A binder to this site on a bacteriocin immunity protein from Streptococcus had to cover a largely helical surface that mixes nonpolar side chains with charged and polar ones. Burying the former is generally favorable, whereas burying the latter strips away water that the binder must replace with partners of its own. The structures and binding effects described here came from computation, and experiments might tell a different story.

Target sequence: MMRNEFRERVEQLLQQKEINENSELSHLFRLAIQNLDRNEKYQTVMANLSQGLSLYLMTHHYQAPKSVIDFGLWIAKAPSQERGRLAFLQMLAQTLQGFR

Starting nanobody (VHH) sequence: QVQLVESGGGLVQPGGSLRLSCAASRSLSGVVLSGWYRQAPGKERESVASHILNLLPLYADSVKGRFTISRDNAKNTVYLQMNSLKPEDTAVYYCTTIYESNYENSWGQGTQVTVSS

Co-folded model of the target and the binder:
């Protein structure tokens, strides 16, 4: 159930101009799809993607397209004890503080 | 549009405690970031405490271990418990919220906290 919704959201992101014209972001999302296609566990794919998004935020002054921030908040709400979740929440908090 | 009203400020001796309240005019269920900022005279406004998705509290180093942020969704209220207060904590304290719908940032009018012997 959750795996299918995760895939659909990533595919929708990849169709957006602000994503497919951004080589770093599009790479992260395409890799997530490729790993789902290789039957990797959904939780592992999500954790690796959130780690990639954390690095993207840190290296881009905590700025990202709003669609990526929306997606990040969606995956952060998932009931999970996956590695890197607290760090990802911290990156999202830092990013949100820039919306003043 | 949400309105935020802070209360609970006042004059307190060093070492004392205060609890700030921030009443929101609507449900907090859509808030992705809530927090408290403060501004002392002649200084820039600084973040004191924040809460991302009601999952992780974050604090400035200067208040860690002394201040605690929390919220009561049933009362639409965010709190800041301030213990072991110091003169350096003297400032106007502001409550903030950011709703996920379009990331609108809302601020209250502030409440004065004065720590003096």
């Amino acid at each position: 159930m959750m795996r299918n919704e995760f895939r659909e959201r990533v595919e929708q992101l990849l169709q957006q101009k602000e994503i497919n014209e951004n080589s770093e972001l599009s790479h992260l999302f395409r890799l997530a799809i490729q790993n789902l296609d290789r039957n990797e566990k959904y939780q592992t794919v999500m954790a690796n993607l959130s780690q990639g998004l954390s690095l993207y935020l840190m290296t881009h002054h905590y700025q990202a397209p709003k669609s990526v921030i929306d997606f990040g908040l969606w995956i952060a709400k998932a009931p999970s004890q996956e590695r890197g979740r607290l760090a990802f929440l911290q990156m999202l908090a830092q990013t949100l503080q820039g919306f003043r | 549009q949400v309105q935020l009203v802070e209360s609970g400020g006042g004059l307190v001796q060093p070492g004392g405690s205060l609890r700030l309240s921030c009443a929101a005019s609507r449900s907090l269920s859509g808030v992705v970031l809530s927090g408290w900022y403060r501004q002392a005279p002649g200084k820039e406004r600084e973040s004191v405490a924040s809460h991302i998705l009601n999952l992780l509290p974050l604090y400035a180093d200067s208040v860690k271990g002394r201040f605690t942020i929390s919220r009561d969704n049933a009362k639409n209220t965010v709190y800041l418990q301030m213990n072991s207060l110091k003169p350096e904590d003297t400032a106007v304290y502001y409550c903030t919220t950011i709703y996920e719908s379009n990331y609108e940032n809302s601020w209250g009018q502030g409440t004065q906290v004065t720590v003096s012997s």

Residues are numbered sequentially along each chain, without an antibody numbering scheme. Initially, the binder's CDR1 lay against target L73, A93, L96 and Q97, CDR2 stretched from L73 and K77 across to L89 and Q90, and CDR3 reached from K66 and D70 to F99 and R100. Each step was made on, and compared with, the baseline, meaning the best design up to that point.

Step 1 introduced N105→K in CDR3, and predicted affinity rose. The asparagine had rested against target R100, whereas the lysine formed a hydrogen bond to the backbone of target Q97. Binder S50 also gained a hydrogen bond to Q97. The longer side chain probably helped by bringing a donor within reach of a backbone carbonyl. K105 was carried forward.

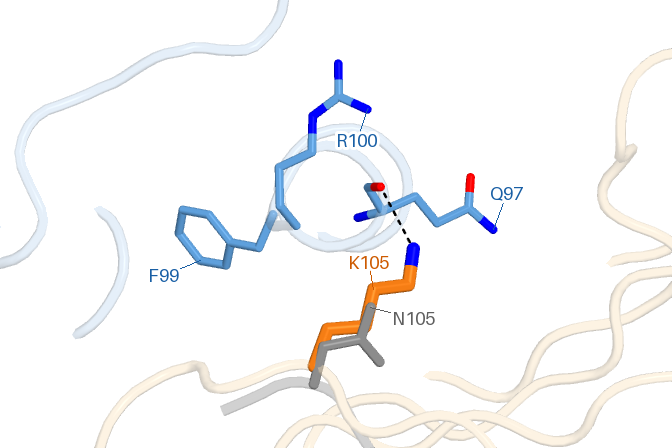
N105→K near target Q97, F99 and R100, with the old side chain gray, the new one orange and target residues blue, as in all close-ups. Only one of the repeated predictions is pictured each time, with dashes for its possible hydrogen bonds; the text follows the consensus of the predictions, so the two can differ.

In step 2, I52→L in CDR2 was predicted to be tolerated, with no appreciable change. Both isomers touched target L89 and A93, consistent with a nonpolar spot that accepts either branching pattern. Nearby, binder Y37, S50 and L56 gained contacts while L53 and L55 lost some. The baseline kept I52.

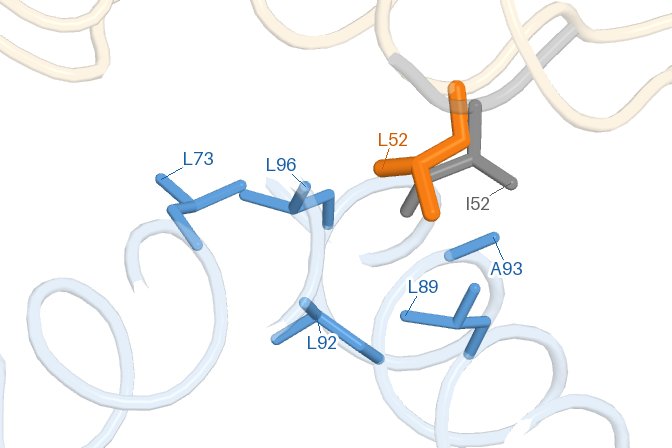
I52→L among target L73, L89, L92, A93 and L96.

Step 3 combined I52→D/L56→K/Y103→R and gave a far poorer predicted binder, which was discarded. In CDR2, I52 had covered target L89 and A93, and L56 had covered L86 and L89. In CDR3, Y103 had spanned target K66, I69, D70, L73, L96 and F99 while hydrogen bonding to D70. The variant could not be placed reliably on the target, so its contacts were unknown. Putting charges at these largely nonpolar spots was plausibly costly, but no single mutation could be blamed.

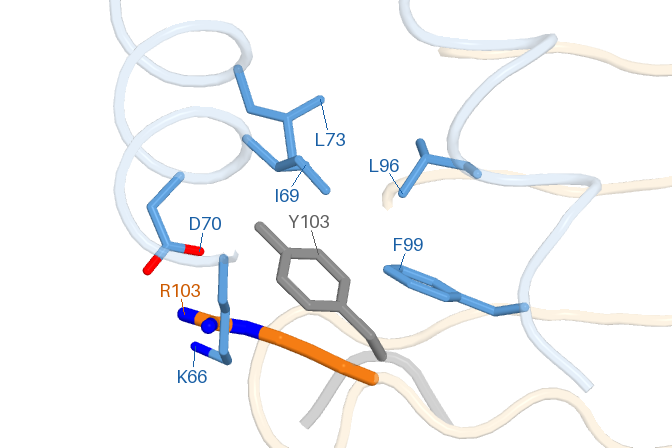
Y103→R beside target K66, I69, D70, L73, L96 and F99, with the variant laid onto the earlier design's pose.

With E104→R in CDR3, step 4 left predicted affinity essentially unchanged. The glutamate had no lasting contact with the target, and the arginine only grazed target R100. Such indifference to a charge reversal suggested a position facing mostly solvent. The mutation was not adopted at this step.

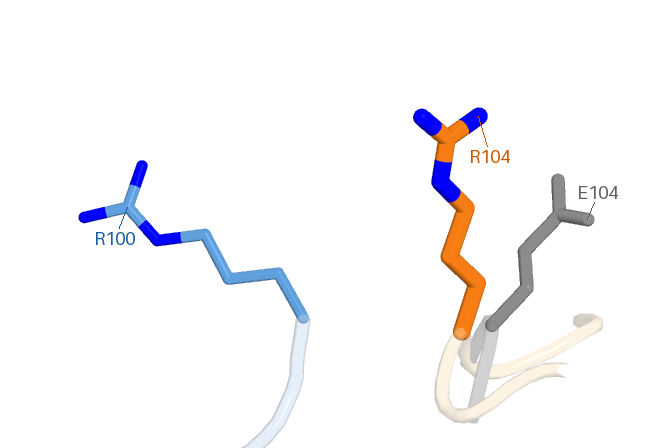
E104→R next to target R100.

The CDR2 mutation L56→Y, in step 5, was expected to hurt. Leucine had lain against target L86 and L89; tyrosine kept L86 but exchanged L89 for Q90. The rigid ring may have fitted these target leucines less well than an aliphatic side chain did. L56 stayed.

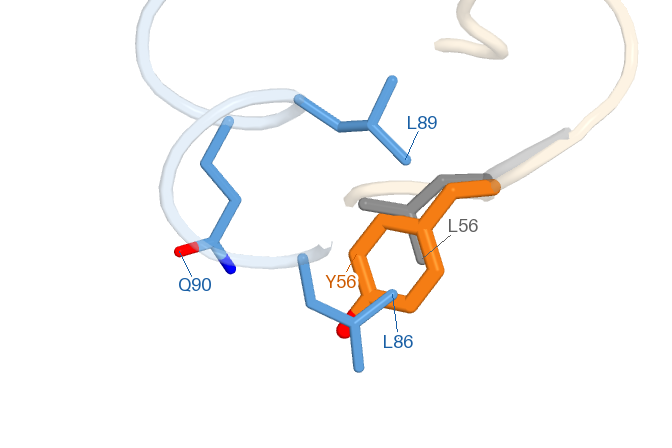
L56→Y with target L86, L89 and Q90.

Step 6 made L55→F in the same loop, and predicted affinity fell. Phenylalanine preserved the leucine's contact with target L89 and also reached R85. These contacts did not explain the decline, though they showed that touching more of the target need not help. The baseline retained L55.

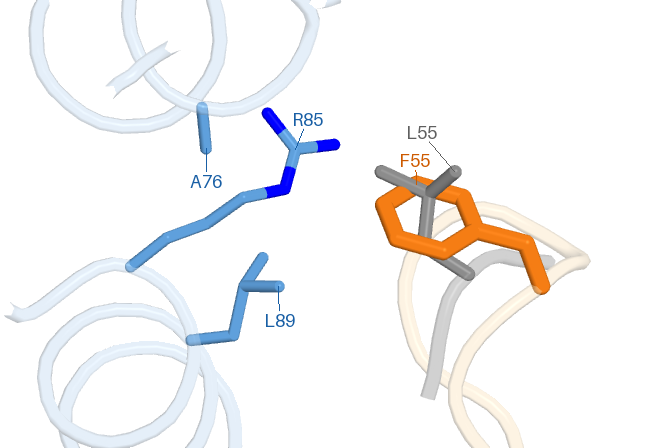
L55→F with target A76, R85 and L89.

Step 7 paired E100→Q/E104→R in CDR3 and produced a better predicted binder. Binder E100 had formed a salt bridge with target K77. The glutamine gave this up, instead hydrogen bonding to target D70 and leaning on L73, while R104 again only brushed target R100. Binder I52 additionally reached L96, and L53 left A76.

An amide can donate a hydrogen bond to aspartate, which a charged glutamate would repel, and it is cheaper to bury beside a leucine. Since E104→R alone had been neutral, E100→Q was the likelier cause, although it was never tested by itself. Both mutations entered the baseline.

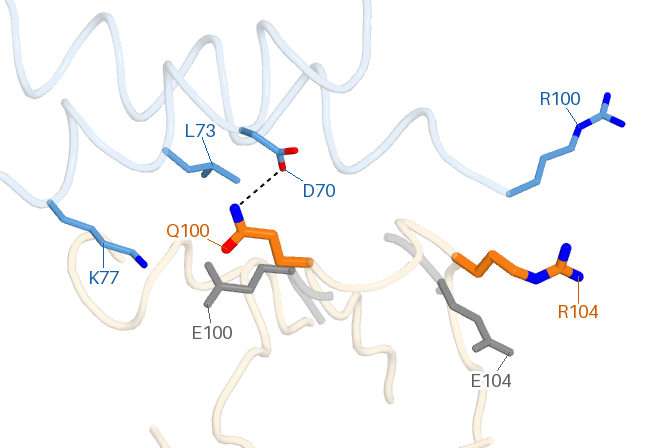
E100→Q/E104→R with target D70, L73, K77 and R100.

In step 8, L56→I/Y103→F was predicted to be damaging. Isoleucine touched target L86 and L89 as leucine had, and phenylalanine covered the same residues as tyrosine. However, the hydrogen bond to target D70 disappeared with the hydroxyl, and binder I52 lost L96. The missing hydroxyl was a reasonable explanation, but the altered branching at position 56 could also have contributed. Neither mutation was kept.

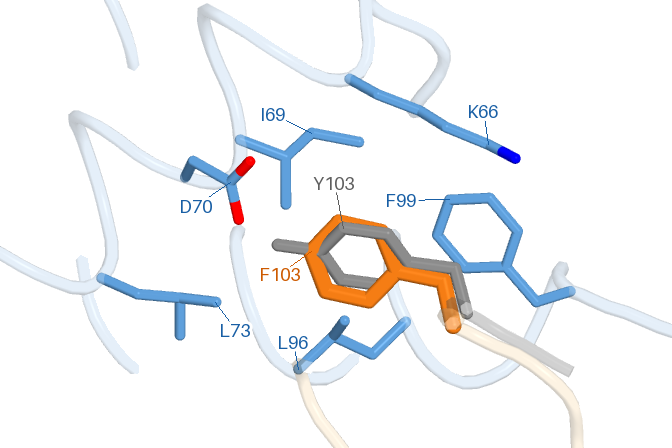
Y103→F among target K66, I69, D70, L73, L96 and F99.

Step 9 applied I52→L/P57→A/L58→N within CDR2, and the combination was predicted to be advantageous. L58 had merely rested on target Q90, whereas asparagine hydrogen bonded to it, matching one amide with another. L52 held target L89 and A93 but gave up the isoleucine's contacts with L92 and L96. Neither proline nor alanine at position 57 engaged the target consistently.

Around them, binder L55 gained target A76, L56 shifted from L86 toward Q90, and L33 and I98 lost contacts with A93 and L96, respectively. The new hydrogen bond or a more pliable loop without proline might have accounted for the gain, but the mutations were not separated. All three were carried forward.

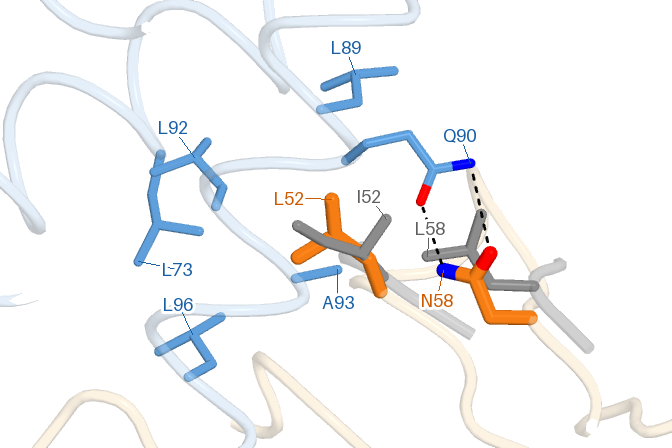
I52→L and L58→N with target L73, L89, Q90, L92, A93 and L96.

For L52→T/L56→F in step 10, predicted affinity fell sharply. Binder L52 had sat against target L89 and A93, but the smaller, more polar threonine only skimmed A93 and Q97. Phenylalanine at 56 still met L89 and Q90. The hydrogen bonds from binder N58 to Q90 and from framework S47 to Q97 were lost, although S50 gained one to Q97. Poorer nonpolar coverage at 52 and a bulky ring at 56 may both have mattered, and the pair was dropped.

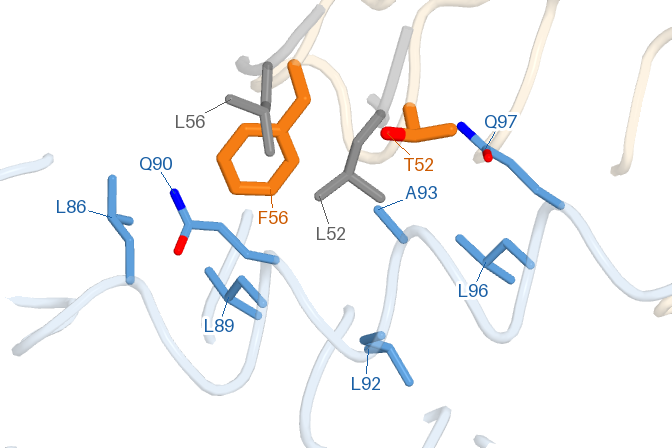
L52→T/L56→F with target L86, L89, Q90, L92, A93, L96 and Q97.

Step 11 tested Y103→R alone, giving a poorer predicted binder. Arginine kept the tyrosine's contacts with target K66, I69 and F99 but lost D70, L73 and L96, and formed no salt bridge with D70 despite its charge. Binder L53 also lost L73. New contacts from binder I98 and K105 to F99 apparently did not make up for the ring, so Y103 remained.

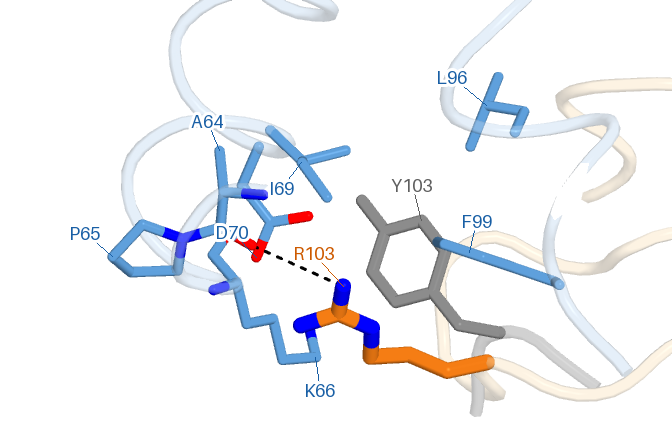
Y103→R with target A64, P65, K66, I69, D70, L96 and F99.

Step 12, the reversion K105→N, was expected to hurt binding. In this baseline, the lysine hydrogen bonded to the backbone of target Q97, lay against target R100 and shared a backbone-to-backbone hydrogen bond with it. Asparagine retained only the packing against R100. Framework Y37 and S47 also lost their hydrogen bonds to Q97, though S50 gained one. The result agreed with step 1 and suggested that lysine supported a wider polar network. K105 was retained.

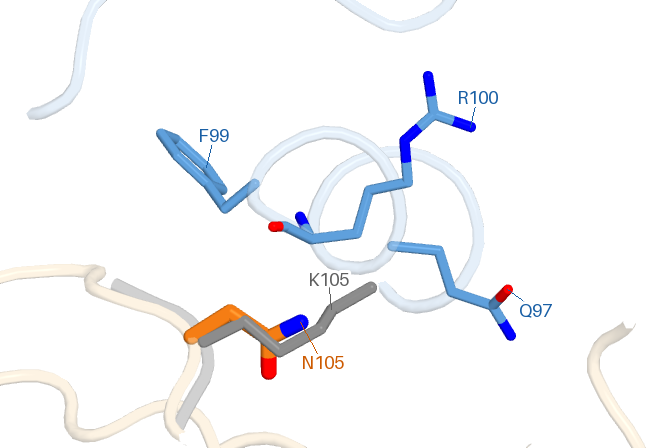
K105→N near target Q97, F99 and R100.

In step 13, L56→F/Y103→Q was predicted to be severely damaging. Phenylalanine traded the leucine's contact with target L89 for L86 while keeping Q90. Glutamine reached only K66 and F99, abandoning the tyrosine's hydrogen bond to D70 and its cover of I69, L73 and L96. Binder I98 picked up L96 and F99, but N58 lost its bond to Q90 and L53 lost L73. Both loops thus seemed to fit less well, and the baseline stood.

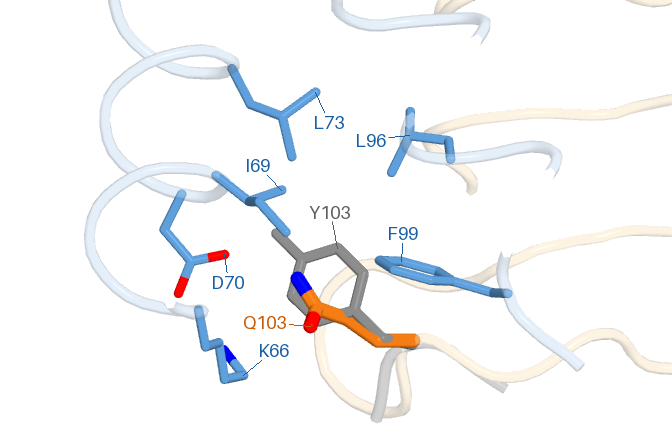
Y103→Q, one of this step's mutations, with target K66, I69, D70, L73, L96 and F99.

Step 14 made Y103→Q by itself, and predicted affinity fell. Again the glutamine touched only target K66 and F99, and new hydrogen bonds from the backbone of binder Q100 to K66 and from K105 to the backbone of F99 did not compensate. The decline was smaller than in step 13, implying that L56→F had added a cost there. The mutation was not kept.

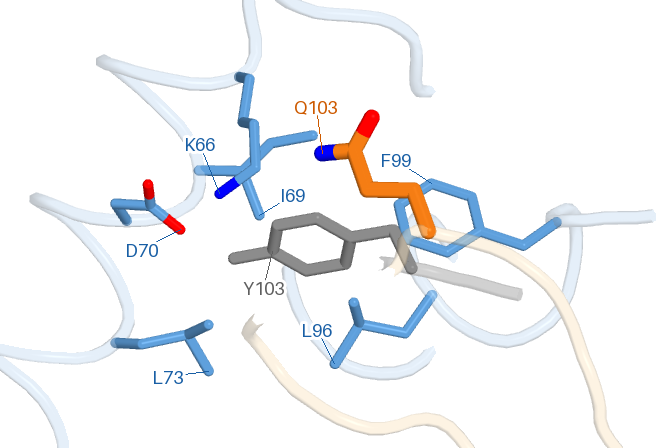
Y103→Q as a single mutation, with target K66, I69, D70, L73, L96 and F99.

The combination L52→A/Q100→M/Y103→S in step 15 yielded a much poorer predicted binder. The pose shifted, and alanine at 52 kept target A93 but lost L89. Methionine at binder position 100 lay against K77 instead of engaging D70 and L73. Serine hydrogen bonded to K66 and D70 but supplied none of the tyrosine's packing, and binder Y37 and S47 both let go of Q97. A hydroxyl without the ring appeared insufficient, although the accompanying mutations clouded that inference. The variant was set aside.

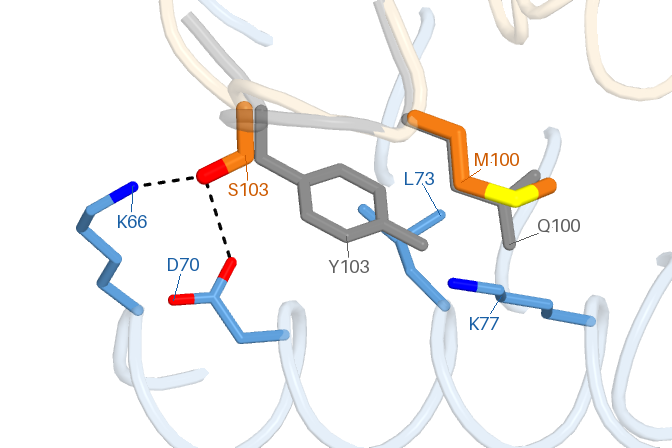
Q100→M and Y103→S with target K66, D70, L73 and K77, with the old binder laid onto the new pose.

With N58→T/Y103→I in step 16, predicted affinity declined. The threonine made no persistent contact where asparagine had hydrogen bonded to target Q90. Isoleucine preserved the tyrosine's contacts with K66, L96 and F99 but missed I69, D70 and L73. Binder Q100 also lost its bond to D70, and Y37 its bond to Q97. Both replacements branch close to the backbone and may have lacked the necessary reach; neither was adopted.

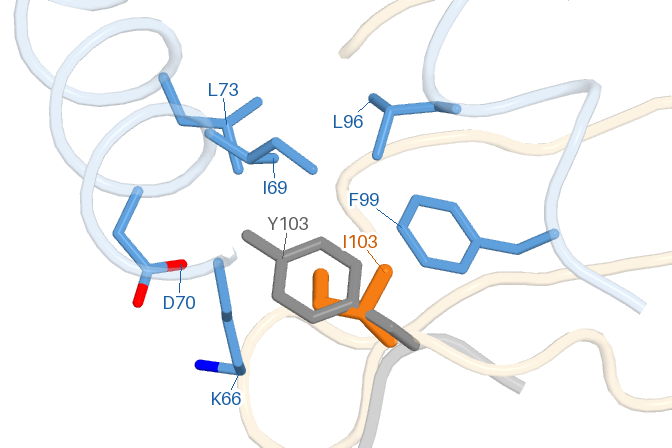
Y103→I with target K66, I69, D70, L73, L96 and F99.

Step 17 introduced L53→S/L56→A in CDR2, which was expected to hurt substantially. L53 had rested against target L73 and K77, whereas serine hardly reached K77. Alanine at 56 kept L89 but lost Q90. Binder N58 also lost its bond to Q90, and Q100 its contact with L73. Shortening both leucines probably left too little nonpolar surface buried, though their separate shares were unknown. The baseline was unchanged.

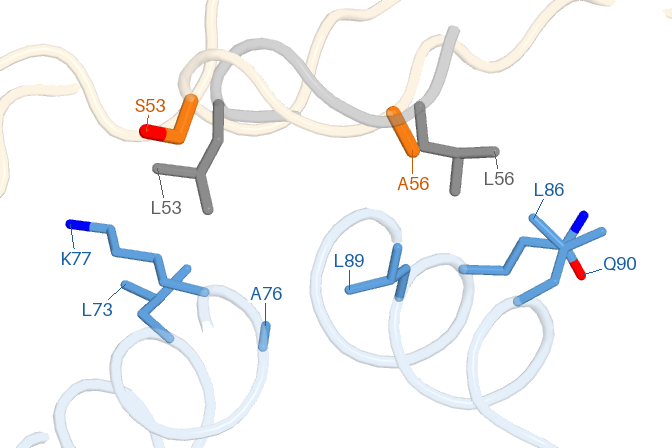
L53→S/L56→A with target L73, A76, K77, L86, L89 and Q90.

The best design overall was the one from step 9, carrying I52→L/P57→A/L58→N/E100→Q/E104→R/N105→K. It was a far better predicted binder than the starting nanobody, and its interface was modelled with confidence.

Final sequence: QVQLVESGGGLVQPGGSLRLSCAASRSLSGVVLSGWYRQAPGKERESVASHLLNLLANYADSVKGRFTISRDNAKNTVYLQMNSLKPEDTAVYYCTTIYQSNYRKSWGQGTQVTVSS

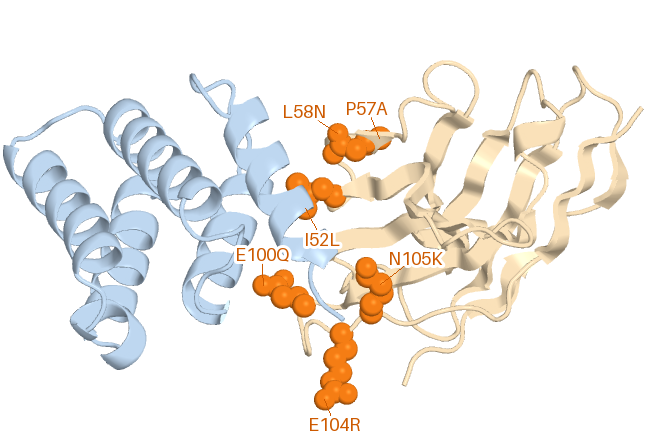
The whole final complex, with the target pale blue, the binder pale orange and side chains that differ from the start shown as orange spheres.

Taken together, the predictions favored a nonpolar core bordered by well-placed hydrogen bonds. Binder position 103 was best served by tyrosine, whose ring covered target I69, L73, L96 and F99 while its hydroxyl met D70. In CDR2, leucine or isoleucine suited position 52, over target L89 and A93, and leucines were favored at 53, 55 and 56. Binder V32 and L33, never varied, completed the cover of L73 and L96.

At the rim, the predictions favored lysine at binder 105, reaching the backbone of target Q97, alongside framework Y37 and S47. They also supported, only in combinations, neutral amides at binder 100 and 58, facing target D70 and Q90. Position 104 accepted either charge. The changes they advised avoiding were aromatic rings at 55 or 56, any tested replacement of Y103 and, on the evidence of combined mutations, small or charged side chains at 52 and 56 or serine at 53.